# Mutations in a minibinder designed against a DUF6950 family protein

The target was a DUF6950 family protein from Azorhizobium sp. AG788.

Target sequence: MAEVSDIAGYMQAAATKRFAWGARFSGSQDCCTFAWDWVALRTGVDAMADLRGRYGDMQEALSLLRANGCETLSEAVRQGAARAGLVETAQPRLGDIGLVAMDMEDGRLGAEVLCVRLSTAWAAPTVRGVAETRAPASICWRVP

Starting binder sequence: MAKYPGTIYVDVYMGEDGLTRADLERAGAHPVRYSLRPEQLPDFLRVVREAAERKGLSVVLEINPP

Here is the predicted structure of the unmutated complex.
Amino acid sequence: MAEVSDIAGYMQAAATKRFAWGARFSGSQDCCTFAWDWVALRTGVDAMADLRGRYGDMQEALSLLRANGCETLSEAVRQGAARAGLVETAQPRLGDIGLVAMDMEDGRLGAEVLCVRLSTAWAAPTVRGVAETRAPASICWRVP
Amino acid sequence: MAKYPGTIYVDVYMGEDGLTRADLERAGAHPVRYSLRPEQLPDFLRVVREAAERKGLSVVLEINPP
């Protein structure tokens, strides 16, 4: 299980990164690379290895998902979780990942976002840094 | 909860036009919390307000700790 200091360090590093779809610039991240980079640190498996840098907006990201046989973000995350050996859990713990419906600063209400679990909230990066919500996740995976 | 010295929290509630914060809380809205440095606040407010205007939404902001 993740220690509080491990996740705090990860969150501090994430707070300094710029948001960019596909994490295509040095020192950038998006919500998927934020979550999957954390999983890669914990498991050694990088679910973004063949996607990072290959999309520059949401439309392109969705097109890549469809090319990989996924119609939704949920399907893609399930495949990545399976590749990383993660199991679903109903009891989120510090350092887990989950899919959360978030009202984003760009006006997308209820957007499905891949997040990392903090003590009492889910976190995801935005253009303005990492944002948090106490909304529940629809699906959660245990990250060892 | 301010994680670093010199930062503020901004809780953002979005919803249908004309709603107050109390209305949104009664409807069970979950705000999104941003950790900002004070100098980021004007640009943050502009971006959120412009996005909400584009989509016809109300935005209610709470700066914490007030």

All structures and outcomes were computed by a predictive model, and none was measured in the laboratory.

## Step 1: His30 to Gly

Binder His30, a loop residue that rested against target Arg134, Ala135 and Pro136, was replaced with Gly. Computed binding went down sharply, and the starting design remained the current lead. The model could no longer place the binder with confidence. Gly removes the side chain and makes the backbone more flexible, so the loop may have lost both its contact surface and its shape.

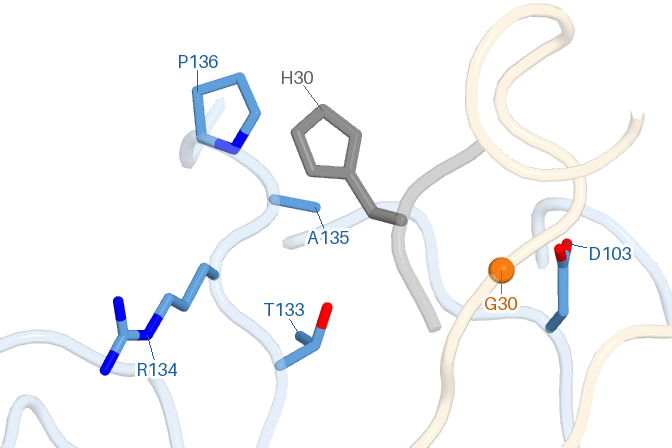
His30 to Gly is overlaid on the earlier design's pose near target Arg134, Ala135 and Pro136, with the old side chain in gray, the new residue in orange and target residues in blue. Each close-up shows one of several predicted models, with close polar atoms joined by dashes; the description keeps to bonds found in a majority of the models.

## Step 2: Met14 to Tyr and Tyr34 to Asp

Two binder strand residues changed together. Met14, which lay against target Glu105, Gly107 and Leu109, became Tyr. Tyr34, which touched target Glu105 and Ala131 and hydrogen-bonded to the Glu105 backbone, became Asp. The pair was computed to be highly unfavorable and was discarded.

No reliable binding arrangement emerged. Asp34 would remove a broad ring and bring negative charge near Glu105, while Tyr14 might crowd the target loop, but the two effects could not be separated.

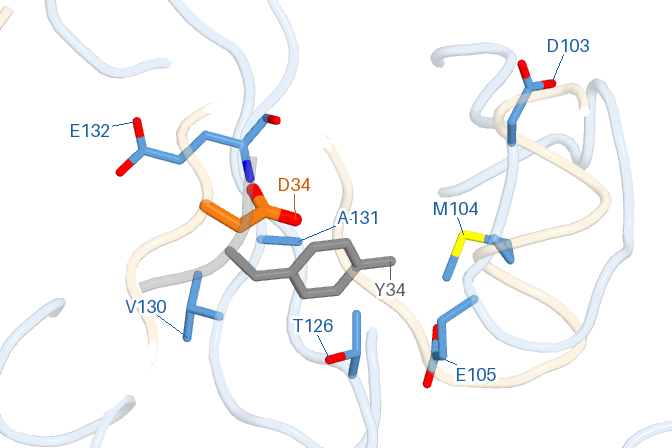
Tyr34 to Asp is overlaid on the earlier design's pose near target Asp103, Glu105, Thr126 and Ala131.

## Step 3: Asp11 to Asn

Asp11, in the binder's first strand, had no persistent contact with the target and was changed to Asn. Predicted affinity increased, making this variant the current lead.

Asn11 also stayed clear of the target. Elsewhere, target Glu132 exchanged its salt bridge with binder Lys3 for one with Arg33, and binder Phe44 lost contact with target Arg128. Removing a negative charge may have suited the acidic target surface around Asp103, Glu105 and Asp106, although no direct contact explained the gain.

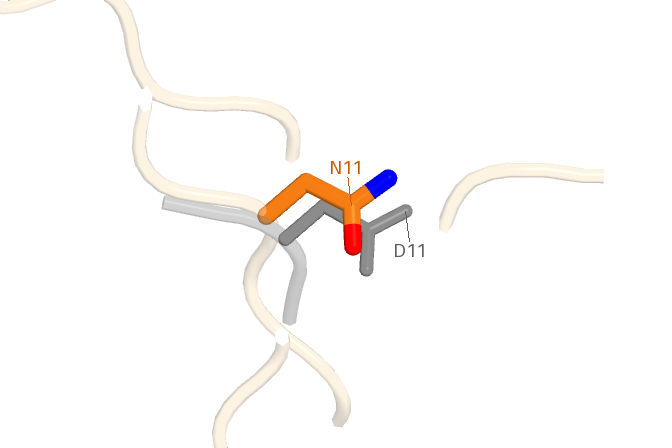
Asp11 to Asn is shown, with no target residue close enough to be drawn.

## Step 4: Lys3 to Leu and Met14 to Ile

Binder Lys3, a loop residue now without a stable target partner, became Leu. Strand residue Met14, which touched target Glu105 and Leu109, became Ile. Computed binding went up, and both mutations were carried forward.

Leu3 settled against target Met11, Ala15 and Val130, and neighboring Tyr4 reached Ala15. Ile14 kept the Leu109 contact and touched Asp103 in place of Glu105. Leu plausibly suited the nonpolar patch better than a charged Lys, and the branched Ile may have steadied the strand, but neither mutation was tested alone.

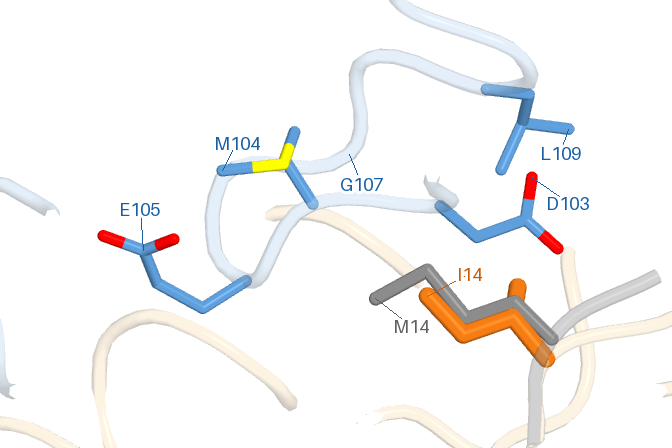
Met14 to Ile is shown with target Asp103, Glu105 and Leu109.

## Step 5: Tyr4 to Phe

Binder loop residue Tyr4, which leaned on target Ala15, lost its hydroxyl through mutation to Phe. Predicted affinity decreased, so Tyr4 was retained. Phe4 still touched Ala15, and binder His30 gained a contact with target Pro136. These contacts did not account for the decline.

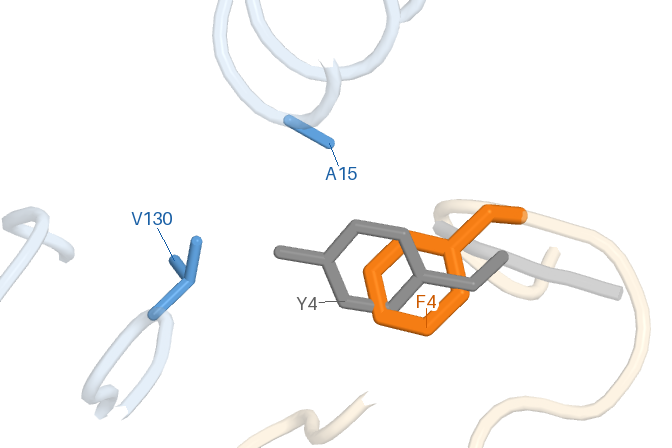
Tyr4 to Phe is shown with target Ala15 and Val130.

## Step 6: Leu57 to Tyr

Leu57, in a binder loop, sat against target Leu109 and was replaced with Tyr. The mutation was computed to be favorable and entered the current lead.

Tyr57 kept the Leu109 contact. Binder Arg26 joined the interface, lying against target Asp103 and Leu109 and forming a salt bridge with Asp103, while binder Leu3 left Met11, Ala15 and Val130. The larger ring may have covered Leu109 better, or favored an arrangement that allowed the new charge pair. The gain despite Leu3's withdrawal suggested that its patch was dispensable.

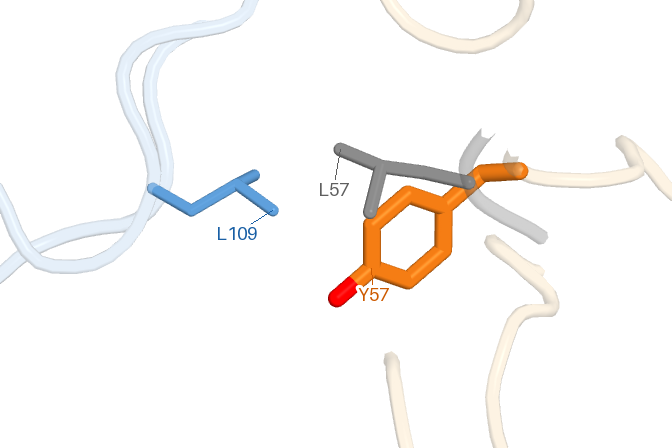
Leu57 to Tyr is shown with target Leu109.

## Step 7: Ala2 to Pro

Ala2, in the binder's N-terminal loop, had no lasting target contact and was mutated to Pro. Computed binding was essentially unchanged, and the current lead stood. Pro2 did not engage the target either, so restricting the backbone here probably had little bearing on the interface.

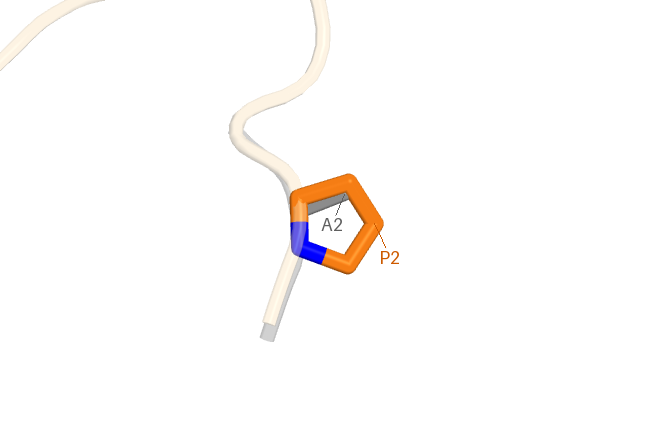
Ala2 to Pro is shown, with no target residue near enough to appear.

## Step 8: Tyr34 to Phe

Binder strand residue Tyr34 was changed to Phe. In the current lead it lay against target Glu105, Thr126 and Ala131, and hydrogen-bonded to the backbones of Asp103 and Glu105 as well as to the Glu105 side chain. Predicted affinity held about level, and the mutation was not adopted.

Phe34 lost the hydrogen bonds but kept the packing and added target Met104, while binder Val47 gained contacts with Glu105 and Asp106. The ring therefore appeared to matter more than the hydroxyl, although the added packing may have compensated for the missing bonds.

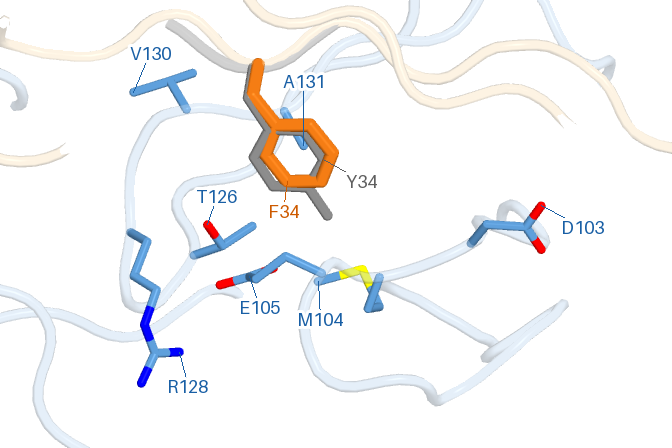
Tyr34 to Phe is shown with target Asp103, Met104, Glu105, Thr126 and Ala131.

## Step 9: Arg37 to Met

Binder loop residue Arg37, whose positive charge lay close to that of target Arg18, became Met. The change was computed to be roughly neutral and was set aside. Met37 made no consistent target contact, and binder Val47 picked up Glu105. The apparent repulsion had probably cost little, perhaps because water screened the two flexible side chains.

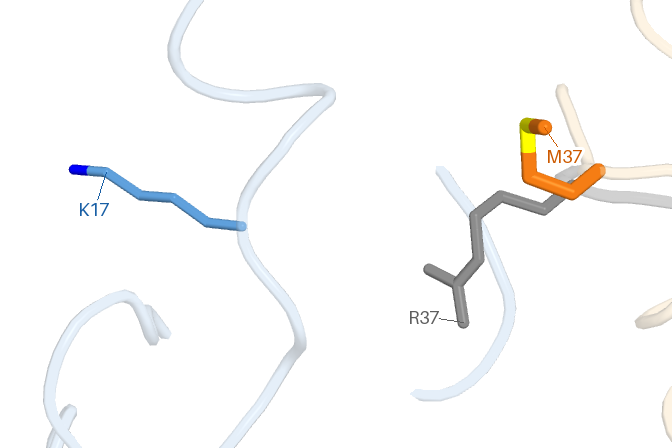
Arg37 to Met is shown with target Lys17.

## Step 10: Val48 to His

Val48, on the binder helix, pressed against target Glu105 and was replaced with His. Predicted affinity fell steeply, and Val48 was kept.

His48 touched both Glu105 and Arg128, and the binder shifted on the target. Binder Met1 and Leu3 reached target Met11, and Met1 also met Ala8, but Arg26 lost its Asp103 salt bridge and its packing on Asp103 and Leu109. The larger, polar ring probably did not fit the space that Val had occupied, and the new contacts failed to compensate.

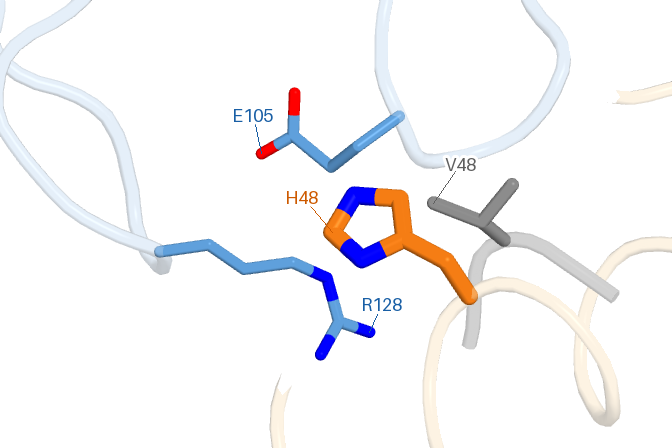
Val48 to His is shown with target Glu105 and Arg128.

## Step 11: Gln40 to Met

Binder helix residue Gln40, which only grazed target Val127, Arg128 and Gly129, was mutated to Met. There was no appreciable change in computed binding, so the current lead stayed in place.

Met40 packed against Arg128, as did binder Leu36 and Asp43, while Tyr34 lost its hydrogen bond to the Glu105 side chain. The gains and the loss may have canceled, or further packing on Arg128 may have been worth little.

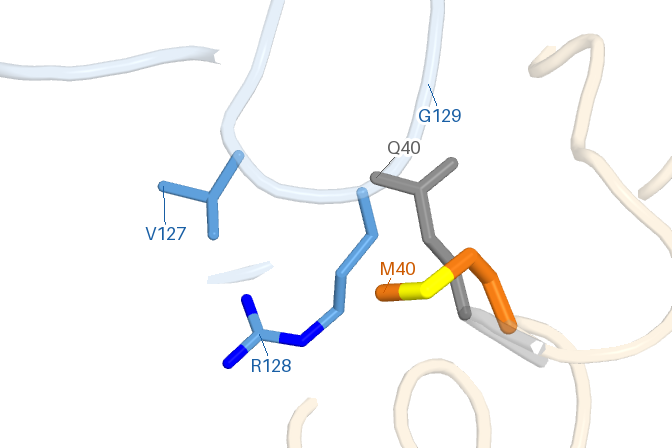
Gln40 to Met is shown with target Val127, Arg128 and Gly129.

## Step 12: Tyr34 to Ser

Binder Tyr34, with its ring against target Glu105, Thr126 and Ala131 and its hydrogen bonds to Asp103 and Glu105, was changed to Ser. Computed binding dropped drastically, and the variant was rejected.

The binder no longer had a well-defined predicted position. Ser carries a hydroxyl but is too short to fill the ring's space or, presumably, to reach the same partners. Together with the tolerated Phe, this pointed to aromatic bulk as the main need, which also fitted the result for the pair containing Asp34.

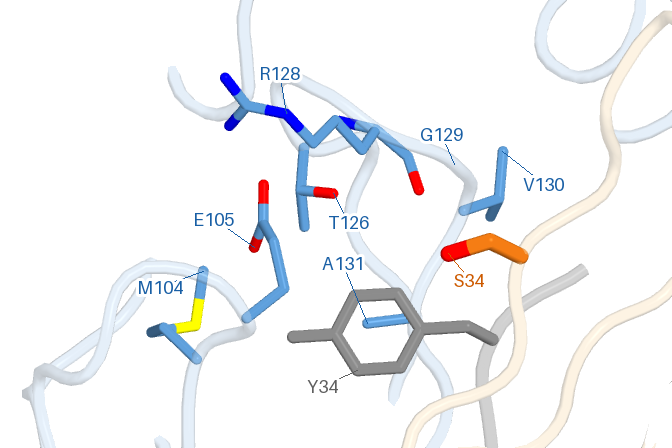
Tyr34 to Ser is overlaid on the earlier design's pose near target Met104, Glu105, Thr126 and Ala131.

## Step 13: Ala2 to Pro and Tyr4 to Arg

Binder Ala2 became Pro and Tyr4 became Arg; neither loop residue held a steady target contact in the current lead. Predicted affinity stayed about the same, and neither mutation was kept. Both new residues remained off the target, while binder Val47 gained a contact with Glu105. By this stage the N-terminal loop seemed to contribute little.

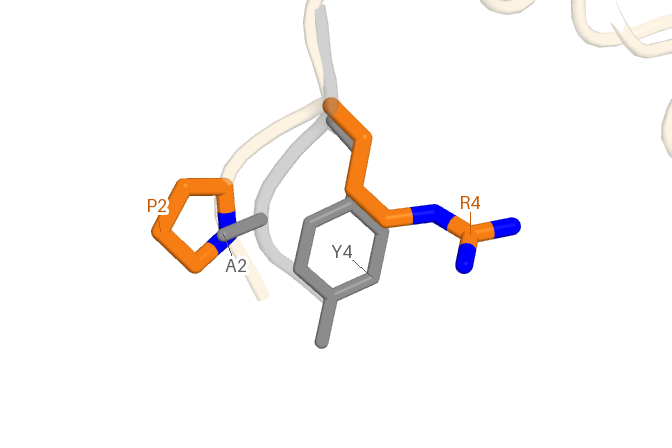
Ala2 to Pro and Tyr4 to Arg are shown, with no target residue within drawing distance.

## Step 14: Asp43 to Glu

Asp43, on the binder helix, formed a salt bridge with target Arg128 and was lengthened to Glu. The effect on computed binding was negligible, leaving Asp43 in the current lead. Glu43 preserved the salt bridge and added packing against Arg128. The long, flexible Arg could probably accommodate either acid.

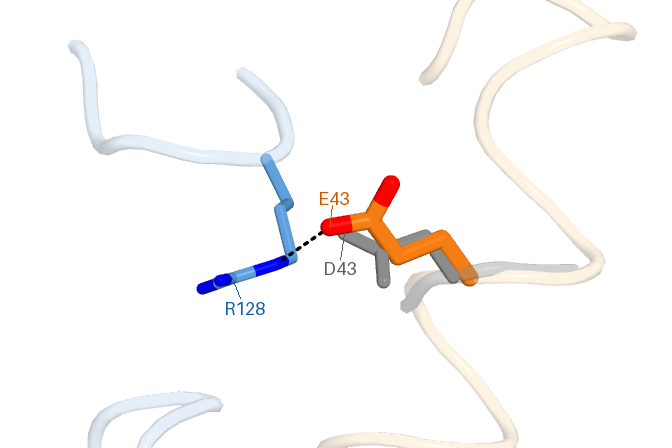
Asp43 to Glu is shown with target Arg128.

## Step 15: Phe44 to Lys and Tyr57 to Val

Binder helix residue Phe44, which touched target Glu105, became Lys, and loop residue Tyr57, which touched target Leu109, became Val. This combination was computed to be strongly unfavorable and was not carried forward.

The model found no dependable placement for the binder. Although Lys might have paired with Glu105, losing Phe could have disturbed the packing of the helix, and Val may have been too short to cover Leu109. Either mutation, or both, could have been responsible.

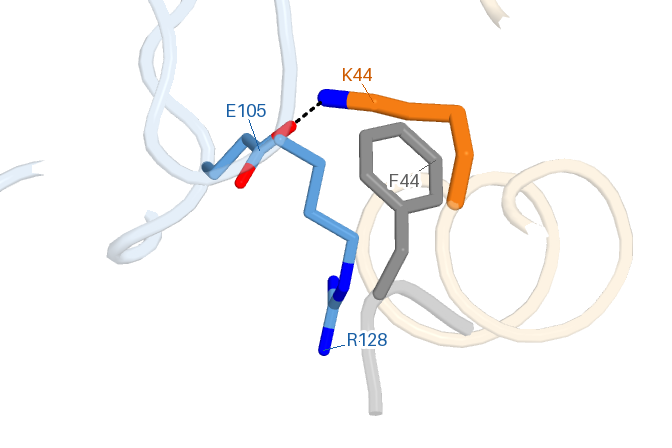
Phe44 to Lys is shown with target Glu105 and Arg128.

## Step 16: Leu24 to Arg and Pro31 to Gln

Binder strand residue Leu24, in marginal contact with target Asp103, Met104 and Glu105, became Arg. Loop residue Pro31, whose backbone hydrogen-bonded to target Thr133, became Gln. Computed binding went down, and the current lead was retained.

Arg24 found no stable partner despite the nearby acids, and Gln31 kept the backbone bond. Binder Ala29 reached target Arg134 and Val47 reached Glu105 and Asp106, but Arg26 lost its hold on Asp103 and Leu109, including the salt bridge. Arg24 may have repelled Arg26, or removing Pro may have loosened the loop; the paired change left this unresolved.

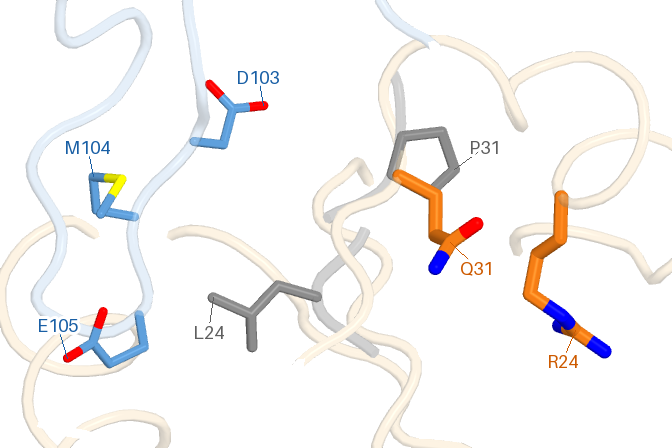
Pro31 to Gln and Leu24 to Arg are shown with target Asp103, Met104 and Glu105.

## Final design

The best design, reached in step 6, carried Lys3 to Leu, Asp11 to Asn, Met14 to Ile and Leu57 to Tyr. Its predicted affinity was far higher than that of the starting design, and its interface was modeled with confidence.

Final binder sequence: MALYPGTIYVNVYIGEDGLTRADLERAGAHPVRYSLRPEQLPDFLRVVREAAERKGYSVVLEINPP

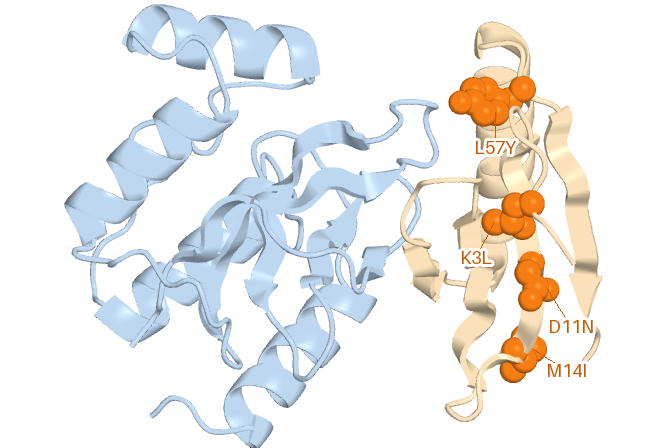
The whole final complex is shown with the target in pale blue, the binder in pale orange and the side chains that differ from the start as orange spheres.

## What the predictions favored for this target

The modeled interface rested on a binder strand running alongside target Val130 to Thr133, with backbone hydrogen bonds from binder Pro31, Arg33 and Ser35. On that strand, Val32 packed against target Met102, Asp103 and Ala131, and the predictions favored an aromatic ring, Tyr or Phe, at position 34. In the preceding loop, His30 against target Ala135 was much preferred to Gly.

Along the target loop from Asp103 to Leu109, the predictions favored a compact nonpolar residue at binder position 48, beside Glu105, and Tyr over Leu at 57, against Leu109. The salt bridge from binder Arg26 to target Asp103 appeared with one gain and vanished with two declines, which suggested that it was worth preserving. Neutral Asn was preferred to Asp at binder position 11, and either Asp or Glu at 43 served for target Arg128.

The changes to avoid were Gly at binder position 30, a small polar residue at 34 and His at 48, along with Phe at 4 while that loop touched the target. The pairs Tyr14 with Asp34, Lys44 with Val57, and Arg24 with Gln31 were also disfavored. Adding packing around target Arg128 or removing the like charge near target Arg18 brought no predicted benefit.